# Fitting an antibody to a helical surface of mixed chemistry

This site posed a problem of mixed chemistry: its helices offered nonpolar and aromatic side chains set among charged and polar ones. Covering a nonpolar patch is usually favorable, but burying a polar group without a partner carries a cost. The target was a DUF342 domain-containing protein from Virgibacillus, and the binder was an antibody Fv.

Target sequence: MSLDKENEKKRLELQMKWCEQKDYLLEKINEKLEEMKSIAVYAVEEELSASERQELNEQLNYLKVEVDMLQSQMQPTIH

Starting design: VH: QITLKESGPTLVKPTQTLTLTCTFSGFSISSGNALDSWIRQPPGKALEWLASITKKDRKANNPSLKSRLTVTKDTSKNQVVLTMTNMDPVDTATYYCARADYDTNYILAYDIWGQGTLVTVSS VL: DIQMTQSPSSLSTSVGDRVTITCRASQDIGELFAWYQQKPGKAPKLLIYAADNLQSGVASRFSGSGSGTDFTFTISSLQPEDVATYFCQQYLSLELTFGQGTKLEIK

In silico complex, binder last:
Amino acid sequence: MSLDKENEKKRLELQMKWCEQKDYLLEKINEKLEEMKSIAVYAVEEELSASERQELNEQLNYLKVEVDMLQSQMQPTIH
Amino acid sequence: QITLKESGPTLVKPTQTLTLTCTFSGFSISSGNALDSWIRQPPGKALEWLASITKKDRKANNPSLKSRLTVTKDTSKNQVVLTMTNMDPVDTATYYCARADYDTNYILAYDIWGQGTLVTVSS
Amino acid sequence: DIQMTQSPSSLSTSVGDRVTITCRASQDIGELFAWYQQKPGKAPKLLIYAADNLQSGVASRFSGSGSGTDFTFTISSLQPEDVATYFCQQYLSLELTFGQGTKLEIK
């Protein structure tokens, strides 16, 4: 294998690794967003007390911080 | 030079409420994009995350302690404040404040720590 | 929560030796993982982030590797100033969890 072909293979492998890491982060973000959606649907469909609504809001805020954390670790693959 | 310093009581009695203050020097807490957190370390044990607050004033508490913890930000004093209710001897630990600066490293590892303050819970 | 199991709990070795410390996560955390150094009476110092990225100002003898659940920290040639406790951290979850640490000493 020529040096040029070996360098191209290494470059493609790094791009594949970045895509896999980005896909992993996006999968985790989607899981948190789906959890937030489920909470919101439950709060709409049920008649909740004020204290029950407050508990769900606290859960939603926790998930929002988690999404912020995961999003902060995303980098563009193209500049 | 950016520094964080924890202040508050070093001795509290069981059932009392602990209030700890983290003061930022050389840097405005409203600057940048960061996660500010309280983390404790019981003697000889692992670090335990307590609570975090973001630039947008979003807050999250450790679920195992959630009802006991309140974290707030006082931008006029350049401070992050932790309140922890119903203290018990098992809460004896060194309490740290720490910042994860997203703008510097693209990461959520804590690169800026206070020196810590030992809080002893004893009658 | 995500449990971090670190080994060994303590290690005594000689200046110049290679040191290896491992950490295992209870679930797949990708590369959302860090290593810290803590000297007695001091706050933790970040050494490695994203599993294998050396923090600025940290000596090149320190390195990390791993992905998923199994992570390794290495000091290629132990120096006297490396006496400390080393511990790992996951940051996939906001409920941040840390290994209990490895106390490193020189014989």

Every structure was modelled, and every binding verdict was predicted from the modelled interface, not measured. Numbering is sequential along each chain. Binder residues are marked heavy or light, and unmarked residues belong to the target.

At the start, CDR-L1 faced the stretch from K17 to L25, CDR-H2 and CDR-L3 converged around Y62 and V65, and CDR-H3 reached from M69 to Q75. Each mutant was built on and compared with the current lead, initially the starting design.

## 1. Light E31F

Light E31F greatly improved predicted binding and became the current lead. In CDR-L1, the glutamate had formed a salt bridge with K17 and a hydrogen bond to Q21. Phenylalanine instead lay against Q21, Y24 and L25. Covering this patch was probably worth more than polar bonds that competed with water.

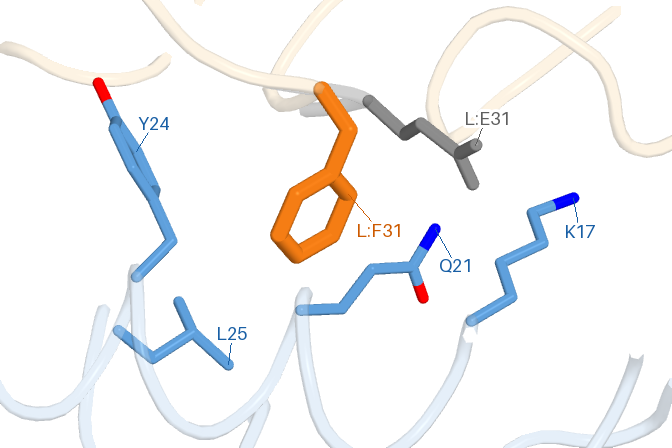
Light E31F beside K17, Q21, Y24 and L25, with the old side chain gray, the new one orange and target residues blue. Here and below, any dashes link polar atoms that lie close in one sampled model; the text counts only contacts that most of the models share.

## 2. Heavy L35P + light F31Y

Heavy L35P + light F31Y left predicted binding essentially unchanged and was not kept. In CDR-H1, proline touched M69 as leucine had. Light Y31 still covered Q21 and Y24, exchanging the L25 contact for a hydrogen bond to the Q21 backbone. Either aromatic ring seemed acceptable, although the two swaps could have offset each other.

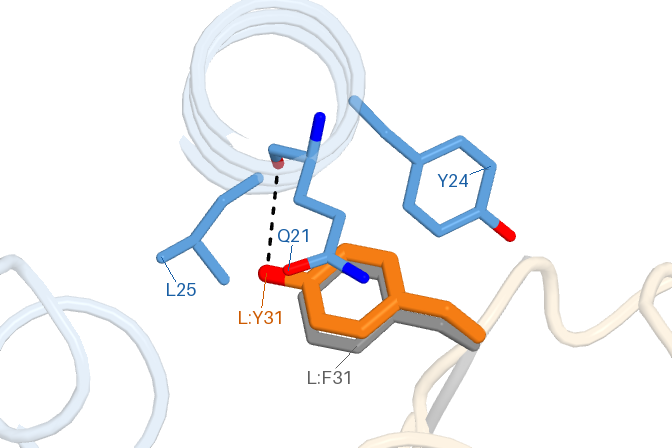
Light F31Y with target Q21, Y24 and L25.

## 3. Heavy L108D + light L94D

Heavy L108D + light L94D came out far behind in the prediction. Both CDR3 leucines had rested on M69, and light L94 also on Y62, V65 and E66. The mutant could not be placed reliably, so its contacts were unknown. Forcing carboxylates onto a largely nonpolar patch beside acidic E66 was the likely cost, though neither swap was tested alone.

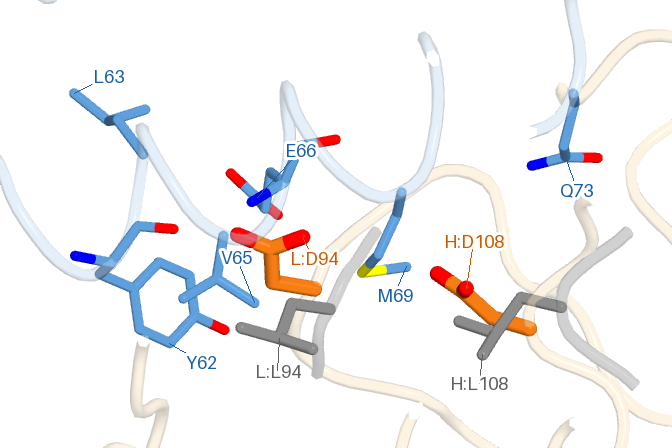
Light L94D + heavy L108D laid onto the earlier design's pose, with target Y62, V65, E66 and M69.

## 4. Light L92F + light E95M

Predicted binding was reduced by light L92F + light E95M, both in CDR-L3. Phenylalanine retained the leucine's contact with K28 and added Y24, while methionine preserved the backbone hydrogen bond to Y62. Elsewhere, heavy L35 lost M69. That loss may have mattered, since the local contacts did not explain the decline.

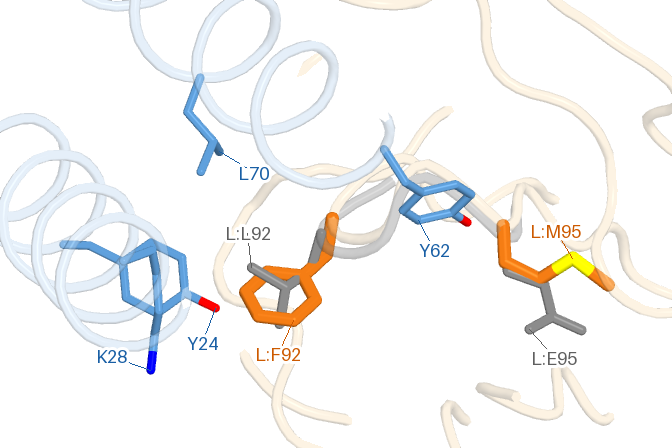
Light L92F + light E95M with target Y24, K28 and Y62.

## 5. Heavy A60I + light Y91L

Heavy A60I + light Y91L fell behind in the prediction. Heavy A60 had fitted against Y62 and V65, while light Y91 grazed M69 and Q73. Neither replacement held a steady contact. The binder shifted, separating heavy W49 from Y62, heavy T54 from V65 and heavy R58 from D68. Crowding by the branched isoleucine was plausible, but the light swap may have contributed.

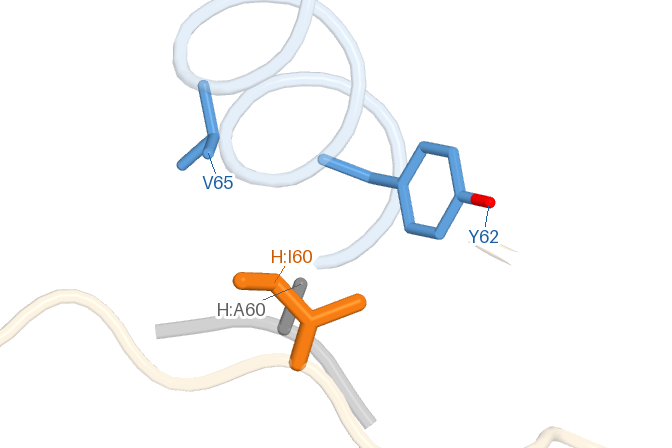
Heavy A60I with target Y62 and V65.

## 6. Light F31L

Light F31L reduced predicted binding. Leucine touched K17 and Q21 but missed Y24 and L25, and a new contact between light L32 and Q73 did not compensate. Nonpolar character alone was apparently insufficient here: the position seemed to need a ring that reached Y24.

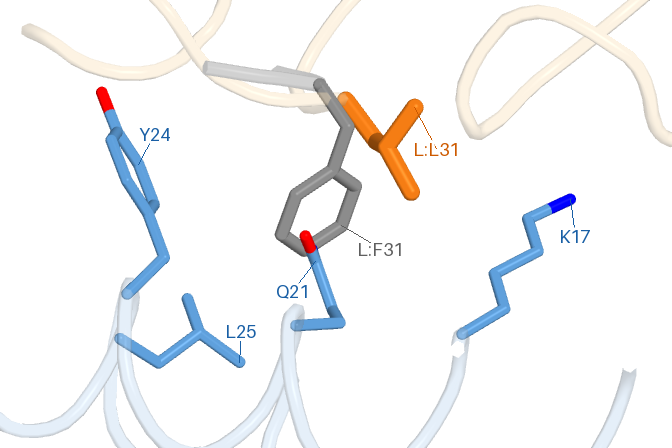
Light F31L with target K17, Q21, Y24 and L25.

## 7. Heavy Y106G

With heavy Y106G, predicted binding was about the same, and the current lead stood. This CDR-H3 tyrosine had leaned on the target loop at Q75 and P76, whereas glycine made no lasting contact. Losing a whole ring so cheaply suggested that this packing contributed little.

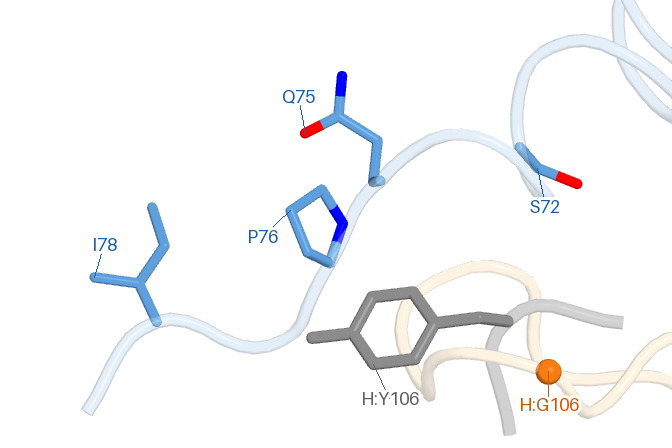
Heavy Y106G with target S72, Q75, P76 and I78.

## 8. Heavy R58H + heavy Y106G

Heavy R58H + heavy Y106G finished level in the prediction and was set aside. In CDR-H2, histidine kept the arginine's contact with K64 but not its salt bridge to D68. Glycine only brushed Q73 and Q75, while heavy N33 gained a hydrogen bond to S72. The salt bridge appeared dispensable, or at least replaceable.

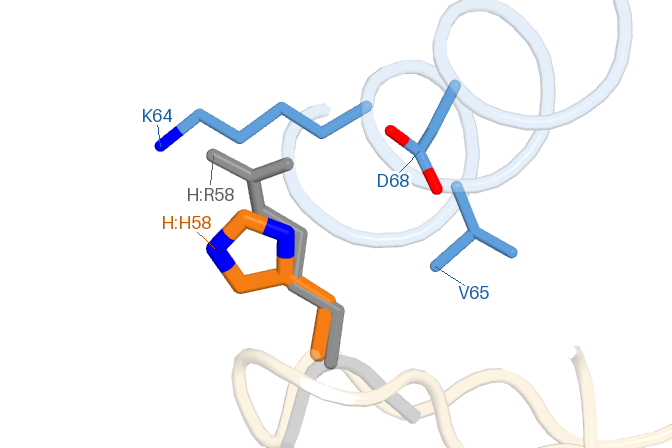
Heavy R58H with target K64, V65 and D68.

## 9. Light E95P

Light E95P came out ahead in the prediction and was carried forward. The backbone hydrogen bond to Y62 gave way to a glancing contact, and heavy W49 also lost Y62. However, heavy N33 gained a hydrogen bond to S72, and heavy T54 both touched and hydrogen-bonded to D68. Proline restricts backbone motion, so it may have steadied CDR-L3 in a shape that seated the heavy chain better.

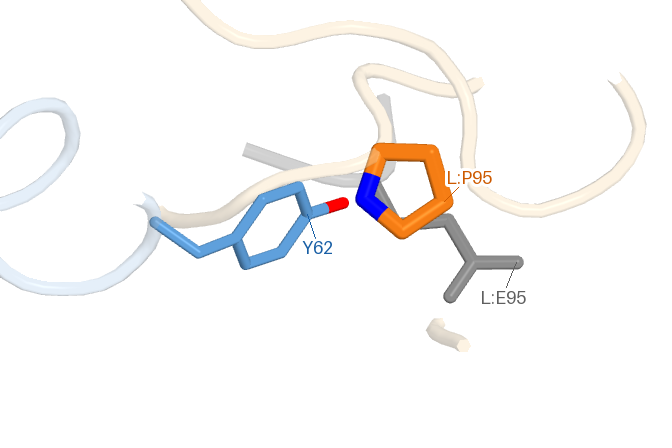
Light E95P with target Y62.

## 10. Heavy Y102A + heavy I107S

Predicted binding improved with heavy Y102A + heavy I107S, which became the current lead. Alanine kept the tyrosine's contact with S72 but gave up Q73, and serine, like isoleucine, hardly met the target. Heavy L108 now reached Q73 and the heavy K59 backbone hydrogen-bonded to N61, although heavy N33 lost a bond to S72. Smaller side chains perhaps let CDR-H3 settle more comfortably, but neither swap could be credited alone.

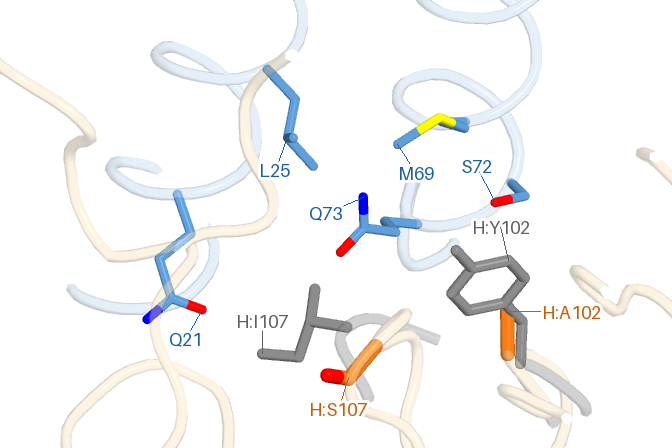
Heavy Y102A + heavy I107S with target Q21, S72 and Q73.

## 11. Heavy R58S

Heavy R58S made no clear difference to predicted binding and was not retained. Arginine had lain along K64 and formed a salt bridge with D68, whereas serine offered a hydrogen bond to D68. Heavy K56 stopped packing against D68, and heavy K59 lost N61. This polar region seemed to accept several arrangements.

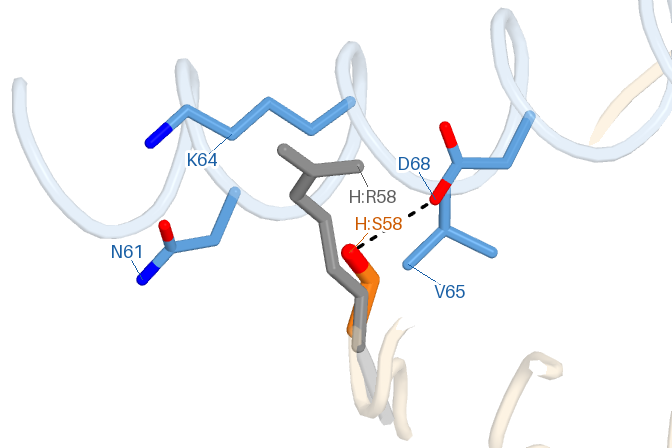
Heavy R58S with target N61, K64, V65 and D68.

## 12. Light Y91F + light S93N

Light Y91F + light S93N roughly tied in the prediction, leaving the current lead in place. Without its hydroxyl, the light 91 ring lost Q73 and only skimmed M69. Asparagine turned the serine's marginal contact with K32 into a hydrogen bond, while heavy N33 lost its bond to the S72 backbone. Gains and losses may have cancelled.

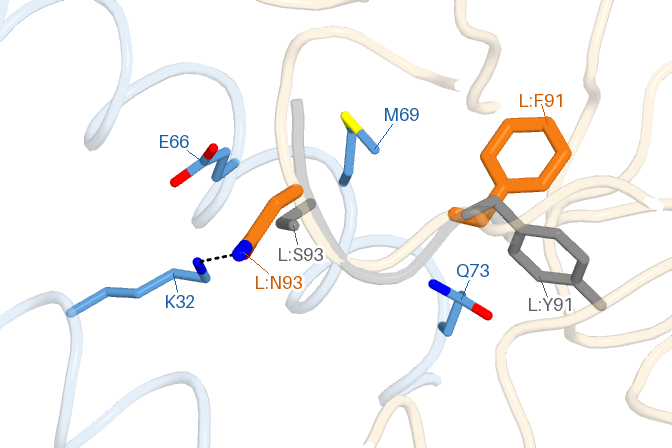
Light S93N + light Y91F with target K32, E66, M69 and Q73.

## 13. Heavy S107Q

Predicted binding held steady with heavy S107Q, so serine stayed. Both side chains merely grazed Q73. Heavy Y106 gained contact with Q73, while heavy N33 lost its bond to the S72 backbone and heavy K56 its packing against D68. The longer side chain apparently found no useful partner.

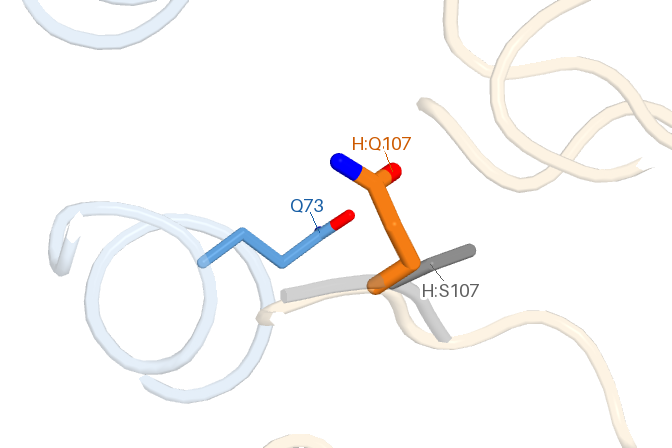
Heavy S107Q with target Q73.

## 14. Light L94I

Light L94I came out about even in the prediction and was not adopted. Isoleucine lost Y62 but preserved packing against V65, E66 and M69, along with the backbone hydrogen bond to E66. Heavy N33 and heavy L108 added contacts with S72. Nonpolar bulk seemed to matter more than exact branching.

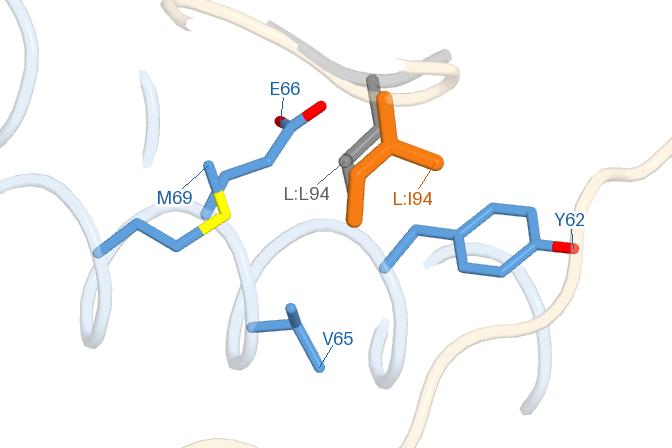
Light L94I with target Y62, V65, E66 and M69.

## 15. Heavy K56I + light L94I

Heavy K56I + light L94I left predicted binding much as it was, and the current lead remained. In CDR-H2, isoleucine still touched D68 but could not form the lysine's salt bridge. This time light I94 kept Y62 and lost M69. Again, a charge pair with D68 looked optional.

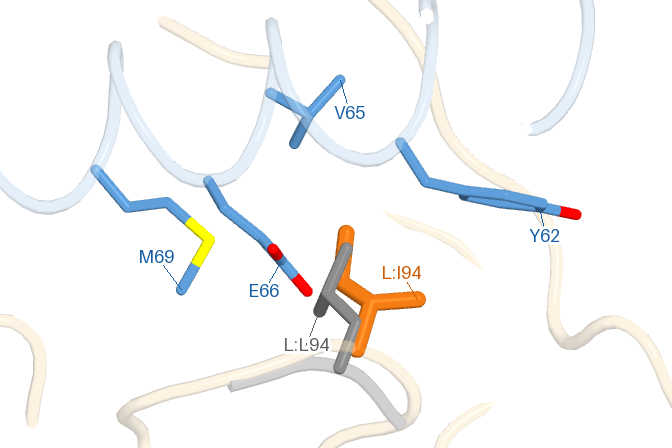
The light L94I swap of this pair, with target Y62, V65, E66 and M69.

## 16. Heavy R58W

Predicted binding was effectively unchanged by heavy R58W, which was not kept. Tryptophan covered K64 and D68 without the arginine's salt bridge, and hydrogen bonds from heavy N33, heavy T54 and heavy K59 disappeared. With histidine, serine and tryptophan all tolerated, this position appeared to demand neither a particular size nor a charge.

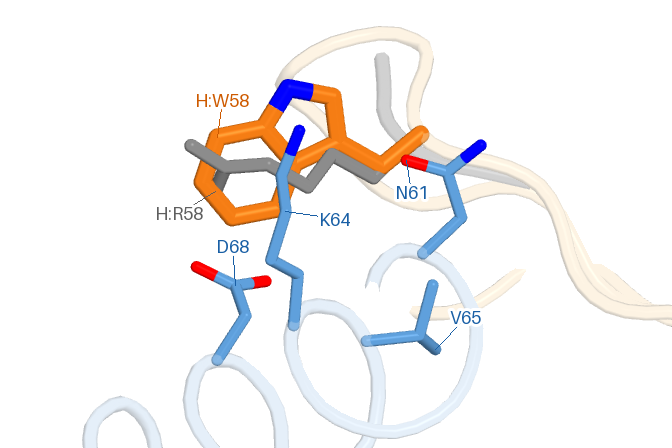
Heavy R58W with target N61, K64, V65 and D68.

## What this target wanted from a binder

The highest-ranked design carried light E31F + light E95P + heavy Y102A + heavy I107S. It came out far ahead of the start in the prediction, with a confidently modelled interface.

Final design: VH: QITLKESGPTLVKPTQTLTLTCTFSGFSISSGNALDSWIRQPPGKALEWLASITKKDRKANNPSLKSRLTVTKDTSKNQVVLTMTNMDPVDTATYYCARADADTNYSLAYDIWGQGTLVTVSS VL: DIQMTQSPSSLSTSVGDRVTITCRASQDIGFLFAWYQQKPGKAPKLLIYAADNLQSGVASRFSGSGSGTDFTFTISSLQPEDVATYFCQQYLSLPLTFGQGTKLEIK

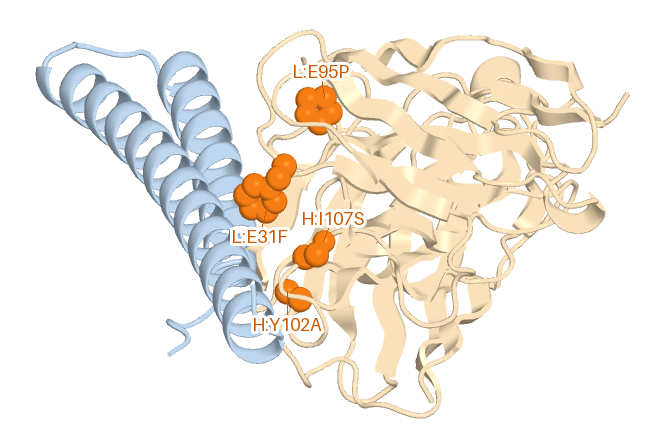
The whole final complex, with the target pale blue, the binder pale orange and side chains that differ from the start as orange spheres.

The predictions favored covering two patches. At Q21, Y24 and L25, they preferred an aromatic ring at light 31 over glutamate or leucine. Around Y62, V65 and M69, they favored aliphatic side chains: leucine or isoleucine at light 94, and leucine at heavy 108. Proline at light 95 and the small pair of heavy A102 and heavy S107 also helped, probably through loop fit. Heavy 56, heavy 58 and heavy 106 were permissive, and neither salt bridge to D68 seemed individually essential.

The predictions argued most strongly against placing aspartates together at light 94 and heavy 108. They also disfavored heavy A60I + light Y91L and light L92F + light E95M, making alanine at heavy 60, an aromatic residue at light 91 and leucine at light 92 the safer choices.